The target is an inositol monophosphatase family protein from Corynebacterium belfantii.

Target sequence: MRPDDGMLGEEGAESSGSTGITWIVDPIDGTVNFIYGIPQYAVSLAACIGENIVAGAVINVATSDLYVAANGSGAFVLRGDSDALKAIEVSTCSNLQRALIASGFSYSSQSREDQAKLLVSLLPRVRDIRRFGSVALDLCAVAEGRVDGYYEHGLNAWDFAAGALIAQEAGAKIRRPELKLASSAGGTTFG

Starting minibinder sequence: MKLRVIFEVDEDGRVVLRSDPLLSLPELAALAQELARQLQAAFERDGGRDPYVATRFDIEIEREQ

The two are predicted to dock like this:
């Protein structure tokens, strides 16, 4: 059982330190917004080595705003009408009562009951809530300081991987689920 | 010189691909932009009905030196 060394295995073999990059792609984050024509939906693209997210890109398809980061590089945005990457960083908000928090809700009615209970507890303790409809773009909003935090339970790797790295590189503290990817040696476990 | 990347989307809308060399930030941006373009084009060909109509993306980007 061998991991695929990529489309150009020799190229991967010549790169120091990189031997099994796995790409996680969400072709449409914010599918309800996409269907309804609300301009808040994104393509999310993350590169991982094992459980480590090493690079990420999120593009708002409607506006062409593009967010990118790699380990140790910081986080950047390219606005749809610009040709230069601009460094971004999180807000300096440290007071929960003044914080603007982004969140989303599950498709599952059972999970939404739990999310509603949390929301009842949260609403009196924060400035306000925003429910924009795209996990990836919410995390990018954290990264550029447009909201002060983000919370959602029950996300899959393709929902958060790129956005989490971008937010982390912008200075956010990240707590996230495991990626649940096949190991470099374990491809047959899934097939 | 060009890098060719193929993404295939499973029926749950997720993609896991093996290995490419690490990309520079400009190369990563170009990849994301082209993926978004191909997705939008496929959606328009479908008449705007299925956000997951495209299941395969074949992308070329310029490699930096």
């Amino acid at each position: 059982m061998r991991p695929d060394d990529g489309m150009l295995g020799e190229e991967g073999a010549e790169s120091s330190g990189s031997t099994g990059i796995t790409w996680i792609v969400d072709p449409i984050d914010g599918t309800v917004n996409f269907i309804y024509g609300i301009p808040q939906y994104a393509v999310s693209l993350a590169a991982c080595i094992g459980e480590n997210i090493v690079a990420g890109a999120v593009i708002n398809v409607a506006t062409s705003d593009l967010y990118v980061a790699a380990n140790g590089s910081g986080a950047f945005v390219l606005r749809g009408d610009s040709d230069a990457l601009k460094a971004i960083e999180v807000s300096t908000c440290s007071n929960l009562q003044r914080a603007l928090i982004a969140s989303g809700f599950s498709y599952s009615s059972q999970s939404r009951e739990d999310q509603a209970k949390l929301l009842v507890s949260l609403l009196p303790r924060v400035r306000d809530i925003r429910r924009f409809g795209s996990v990836a773009l919410d995390l990018c909003a954290v990264a550029e300081g447009r909201v002060d935090g983000y919370y959602e339970h029950g996300l899959n790797a393709w929902d958060f991987a790129a956005g989490a790295l971008i937010a982390q590189e912008a200075g956010a503290k990240i707590r996230r689920p495991e990626l649940k990817l096949a190991s470099s040696a374990g491809g047959t476990t899934f097939g | 010189m060009k890098l060719r990347v193929i993404f295939e989307v499973d029926e749950d809308g997720r993609v896991v691909l093996r290995s490419d060399p690490l990309l520079s930030l400009p190369e990563l941006a170009a990849l994301a932009q082209e993926l978004a373009r191909q997705l939008q084009a496929a959606f328009e060909r479908d008449g705007g009905r299925d956000p997951y109509v495209a299941t395969r993306f074949d992308i070329e980007i310029e490699r930096e030196q």

All structures and binding effects here are computed, not measured, and may be mistaken.

When the binder has leucine in place of Arg18 and phenylalanine in place of Pro51, contact with the target is predicted to weaken. Arg18, on the second strand, only grazes the target, while Pro51 rests against target Ile28 and Phe34. The variant cannot be placed reliably, so neither mutation can be singled out, and the starting design remains the parent sequence.

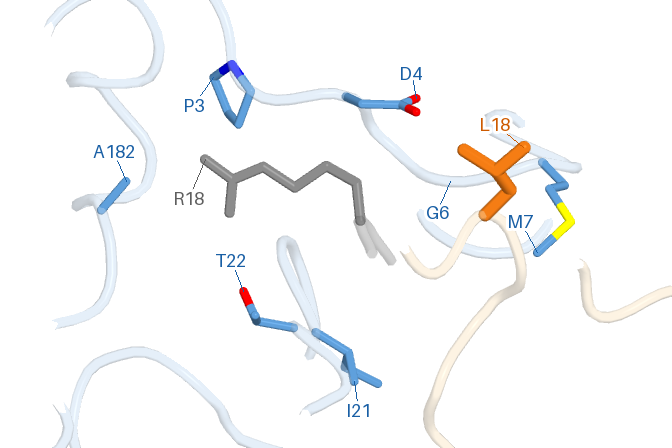
Leucine in place of Arg18, overlaid on the earlier pose near target Asp4, Gly6, Ile21 and Thr22, with the old side chain gray, the new one orange and target residues blue. Dashes in these pictures mark polar contacts in a single prediction; only those that persist from model to model count as bonds in the text.

With tryptophan in place of Gly13, the binder is expected to bind less avidly. This loop glycine skims target Val25, Asp26 and Pro27. The variant has no dependable pose, perhaps because the loop needs glycine's flexibility or lacks room for an indole. Glycine stays.

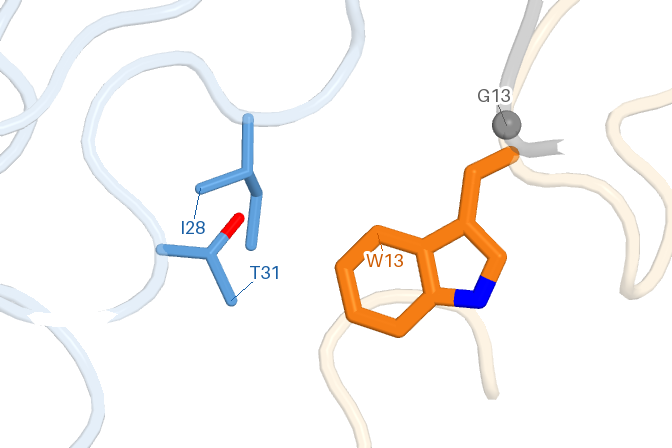
Tryptophan in place of Gly13, with target Ile28 and Thr31.

For alanine in place of Leu25, the prediction is that binding worsens. Leu25, on the binder's helix, covers target Val68, Ala69 and Phe76. No clear binding mode emerges for alanine, whose methyl group is probably too short for this nonpolar patch. Leucine is retained.

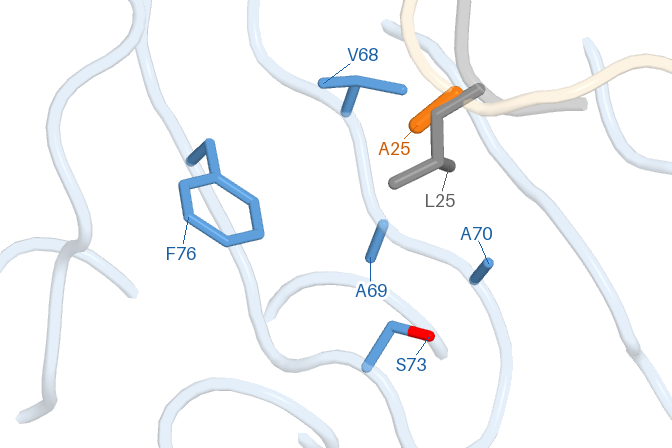
Alanine in place of Leu25, with target Val68, Ala69 and Phe76.

Aspartate in place of Leu17, with valine in place of Gln40, seems binding-neutral in the predictions. Strand position 17 gives up target Trp23 and merely brushes Ile21, while helix position 40 stays at the edge of target Val61. The contacts do not explain why the lost packing is tolerated. The parent sequence is unchanged.

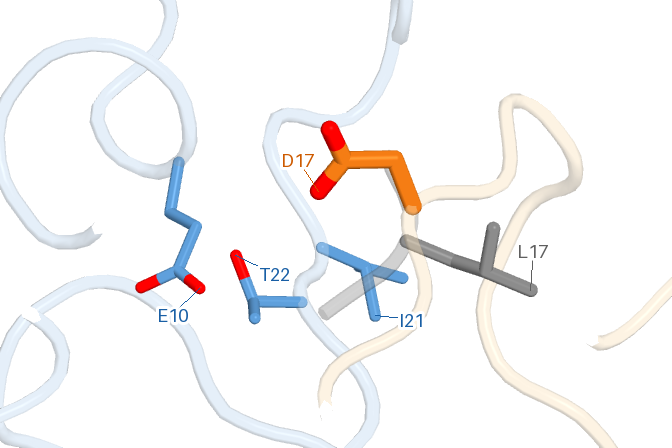
Aspartate in place of Leu17, with the old binder overlaid on the new pose, near target Glu10, Ile21 and Thr22.

Should the binder carry leucine in place of Phe7 and arginine in place of Ala32, recognition is predicted to deteriorate sharply. Phe7, on the first strand, lies against target Trp23, Val25 and Leu45; Ala32, on the helix, sits near target Leu45, Ala57, Ile59 and Leu66. The variant has no trustworthy pose. A long, charged side chain in such greasy surroundings is a plausible cause, but so is the missing ring. Both mutations are dropped.

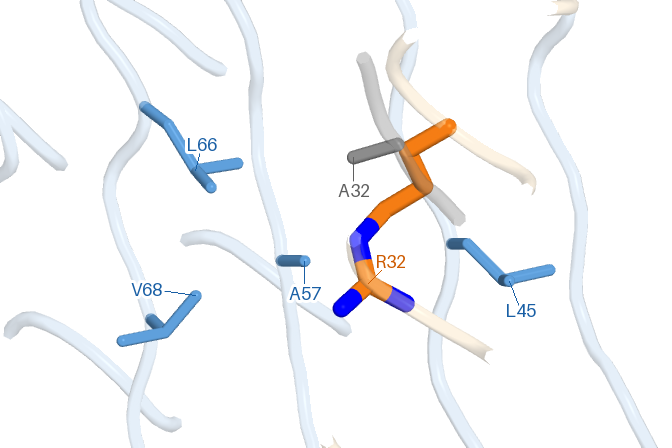
Arginine in place of Ala32, with target Leu45, Ala57, Leu66 and Val68.

The binder with arginine in place of Gln33 is predicted to outbind the parent sequence. This helix position keeps its contact with target Leu66 and adds a salt bridge to Asp83 and hydrogen bonds to the backbone of Gly80 and Ser82. The positive guanidinium group likely suits that acidic target loop. The pose shifts, bringing binder Ala29 against target Leu78, and Arg33 is carried forward.

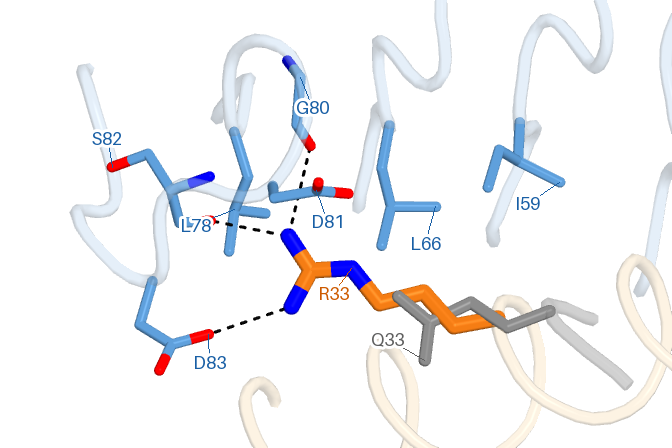
Arginine in place of Gln33, with target Leu66, Gly80, Ser82 and Asp83.

When phenylalanine is put in place of Leu28 and methionine in place of Arg33, modelled binding weakens. The ring occupies much the same site as leucine, by target Trp23, Ala55, Gly56 and Ala57. Methionine meets target Ile59 and Leu66 but forfeits the polar bonds to the acidic loop, and binder Ala29 leaves target Leu66 and Leu78 as the pose moves. Losing arginine probably matters, though phenylalanine may contribute. Neither mutation is kept.

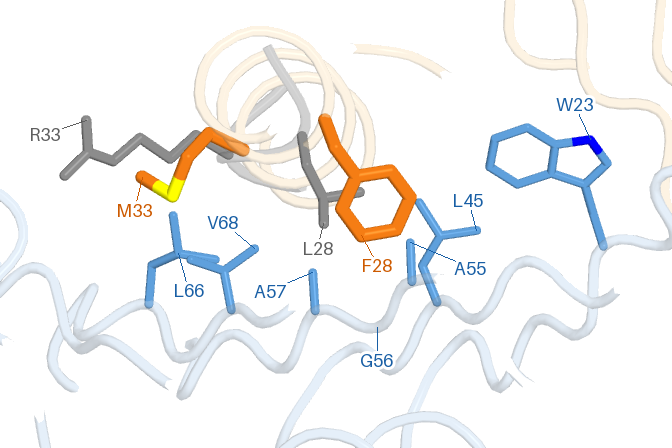
Phenylalanine in place of Leu28 and methionine in place of Arg33, with target Trp23, Leu45, Ala57 and Leu66.

With alanine in place of Val15 and threonine in place of Pro21, the binder is expected to bind more avidly. Strand position 15 trades target Trp23 and Val25 for Pro27, and loop position 21 leaves target Thr19 to graze Ile21. The binder resettles: its Leu17 reaches target Val25 and its Leu25 reaches target Ala70, while its Phe7, Val9 and Leu28 lose some packing. These exchanges offer no clear cause. Both mutations join the parent sequence.

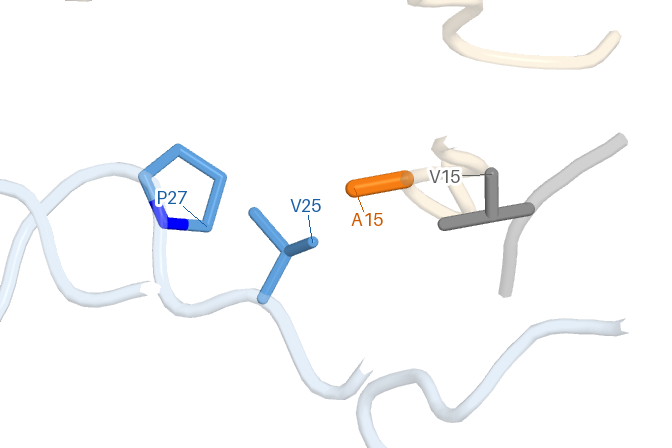
Alanine in place of Val15, with the old binder overlaid on the new pose, near target Val25 and Pro27.

For asparagine in place of Leu28, the computed consequence is much worse binding. Leucine nestles against target Trp23, Ala55, Gly56 and Ala57, whereas the variant cannot be positioned with confidence. Burying a polar amide on this hydrophobic surface is probably costly. Leu28 stays.

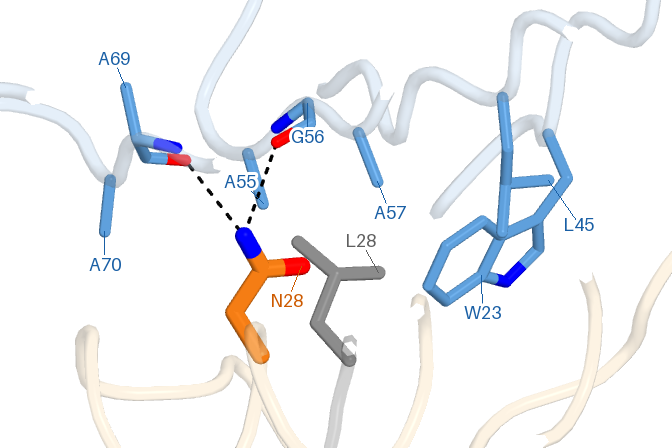
Asparagine in place of Leu28, with target Trp23, Ala55, Gly56 and Ala57.

Lysine in place of Ala36 seems to help predicted binding. From the helix, alanine reaches only target Ile59; lysine extends along Ile59, Val61 and Ser64 and hydrogen-bonds to the serine. Its hydrocarbon stem and polar tip appear to match this mixed surface. The pose also adjusts, restoring binder Phe7 to target Val25 and binder Val9 to target Pro27 at the expense of some second-strand contacts. Lys36 is adopted.

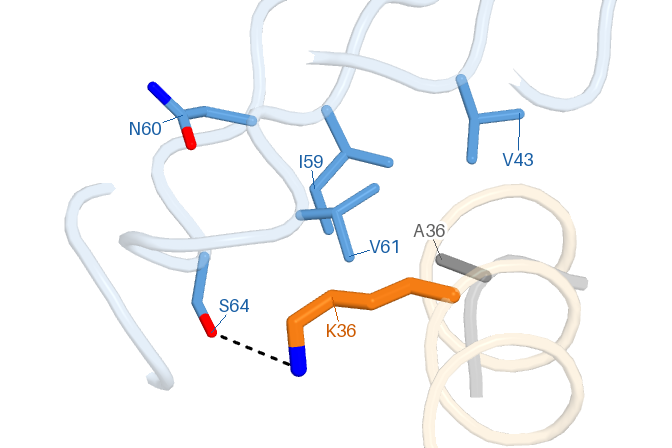
Lysine in place of Ala36, with target Ile59, Val61 and Ser64.

Should isoleucine stand in place of Leu17, recognition is expected to deteriorate. The backbone hydrogen bond to target Trp23 survives, but side-chain packing there is lost. In the shifted pose, binder Ala32 leaves target Ile59 and binder Tyr52 leaves target Ile28. Since the aspartate variant lost Trp23 without penalty, this wider rearrangement may matter more than the local loss. Leucine remains.

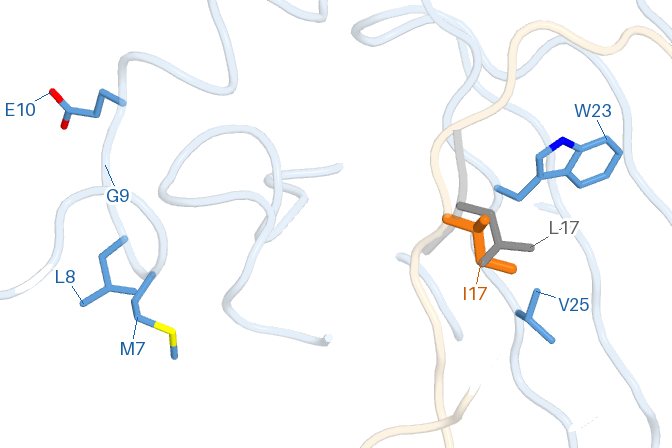
Isoleucine in place of Leu17, with target Met7, Trp23 and Val25.

The binder with leucine in place of Arg4 and isoleucine in place of Ser19 is predicted to underperform the parent sequence. Position 4 goes from marginal contact to none that persists. Ile19 leans on target Trp23 but lacks serine's backbone hydrogen bond to target Ile21, and the one between binder Ala15 and target Val25 also disappears. Frayed strand pairing is a likely explanation, though neither mutation is tested alone. Both are set aside.

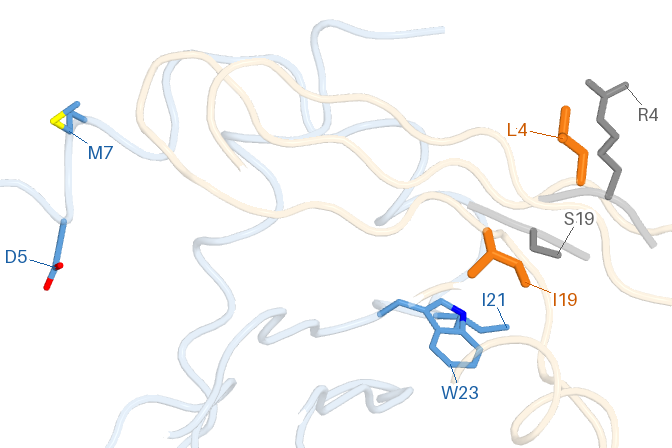
Isoleucine in place of Ser19 and leucine in place of Arg4, with target Asp5, Met7, Ile21 and Trp23.

When the binder has phenylalanine in place of Val5 and methionine in place of Leu35, contact with the target is predicted to strengthen. Valine scarcely reaches target Met7, whereas phenylalanine lies against target Trp23, joined by binder Phe7 and Leu31. Helix position 35 keeps target Val43 and swaps Leu45 for Val25. Fuller burial of the tryptophan may outweigh packing lost elsewhere, but the credit belongs to the pair, and both are carried forward.

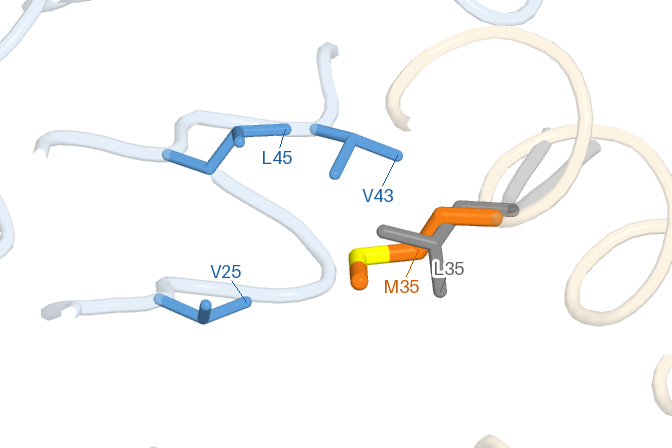
Methionine in place of Leu35, with target Val25, Val43 and Leu45.

With tryptophan in place of Leu17 and glycine in place of Tyr52, the modelled binder binds less avidly. Trp17 keeps the backbone bond to target Trp23 and adds packing there. However, Gly52 loses tyrosine's contact with target Thr31, and binder Pro51 slips off target Ile28 and Thr31. A loosened loop may outweigh the gain on the strand. The parent sequence stands.

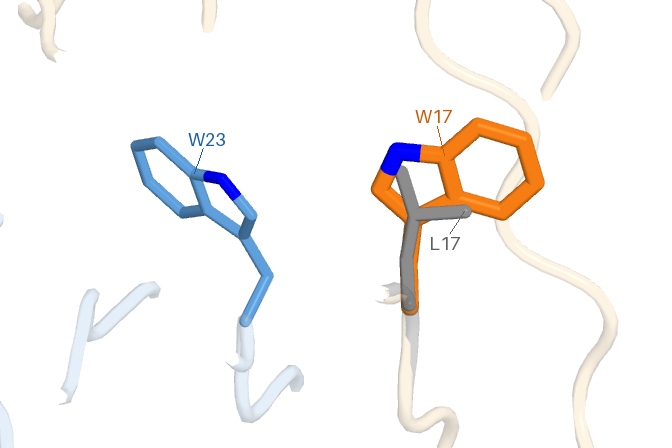
Tryptophan in place of Leu17, with target Trp23.

For phenylalanine in place of Leu25 and valine in place of Gln40, the prediction is that binding holds about level. The ring retains leucine's partners and spreads to target Ala70, Ser73 and Leu85, while valine gives up the packing and backbone hydrogen bond that Gln40 now makes with target Val61. The effects may cancel, or both may be small. Neither mutation is adopted.

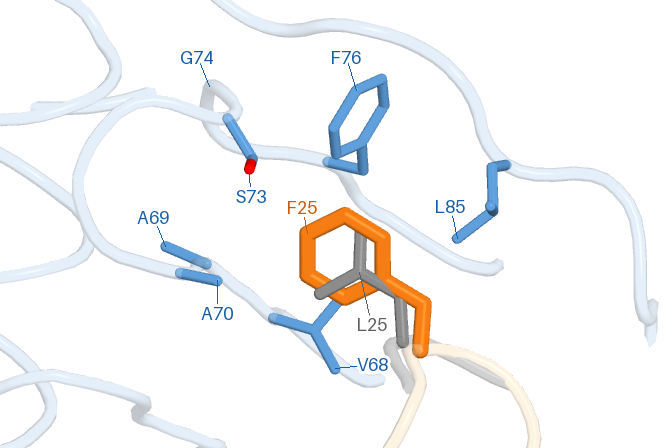
Phenylalanine in place of Leu25, with target Val68, Ala69, Phe76 and Leu85.

Tyrosine in place of Leu23, with alanine in place of Phe43, seems to hurt predicted binding severely. Loop position 23 still meets target Trp23, but Ala43 on the helix no longer reaches target Ile28 and Phe34. The pose moves, and binder Phe7 and Leu31 come off target Trp23. The missing phenyl ring is a likely cause, although tyrosine may also disturb the cluster around the tryptophan. Both mutations are discarded.

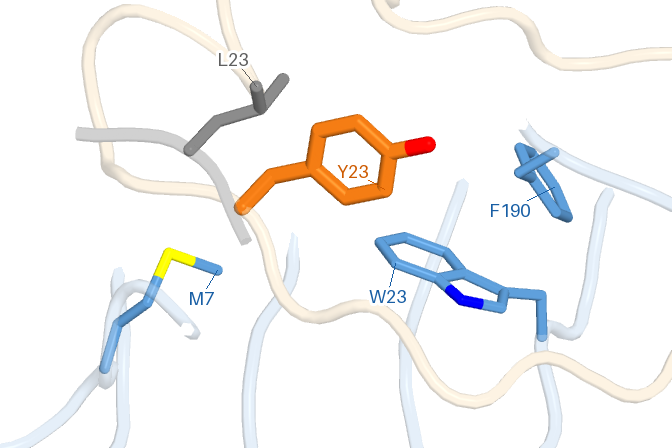
Tyrosine in place of Leu23, with target Met7, Trp23 and Phe190.

The best design overall carries Phe5, Ala15, Thr21, Arg33, Met35 and Lys36. It is predicted to bind far better than the start, with a confidently modelled interface.

Final sequence: MKLRFIFEVDEDGRAVLRSDTLLSLPELAALAREMKRQLQAAFERDGGRDPYVATRFDIEIEREQ

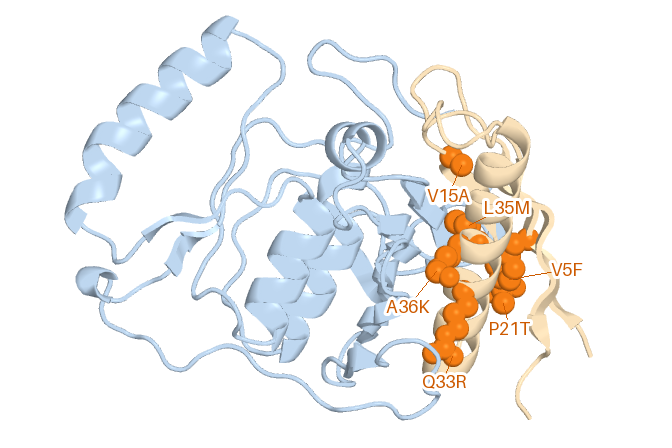
The final complex, with the target pale blue, the binder pale orange and side chains that differ from the start as orange spheres.

The predictions favor a binder that pairs its backbone with target Ile21, Trp23 and Val25, here through Ser19, Leu17 and Ala15, and covers the neighboring sheet with hydrophobic side chains. Binder Phe5, Phe7, Leu23, Leu28 and Leu31 surround target Trp23, with binder Met35 on target Val25 and Val43. Position 25 suits a large nonpolar residue facing target Val68 and Phe76, while binder Phe43, Pro51 and Tyr52 cover the patch around target Ile28, Thr31 and Phe34. Long, basic side chains are favored where they reach polar partners: arginine at 33 for target Asp83 and its loop, and lysine at 36 for target Ser64.

The predictions disfavor a polar residue at 28, a small one at 25, tryptophan at 13 and isoleucine at 17. Less certainly, because the evidence comes from paired mutations, they also argue against a bulky charge at 32, removing the rings at 7, 43 or 52, and disrupting the strand pairing.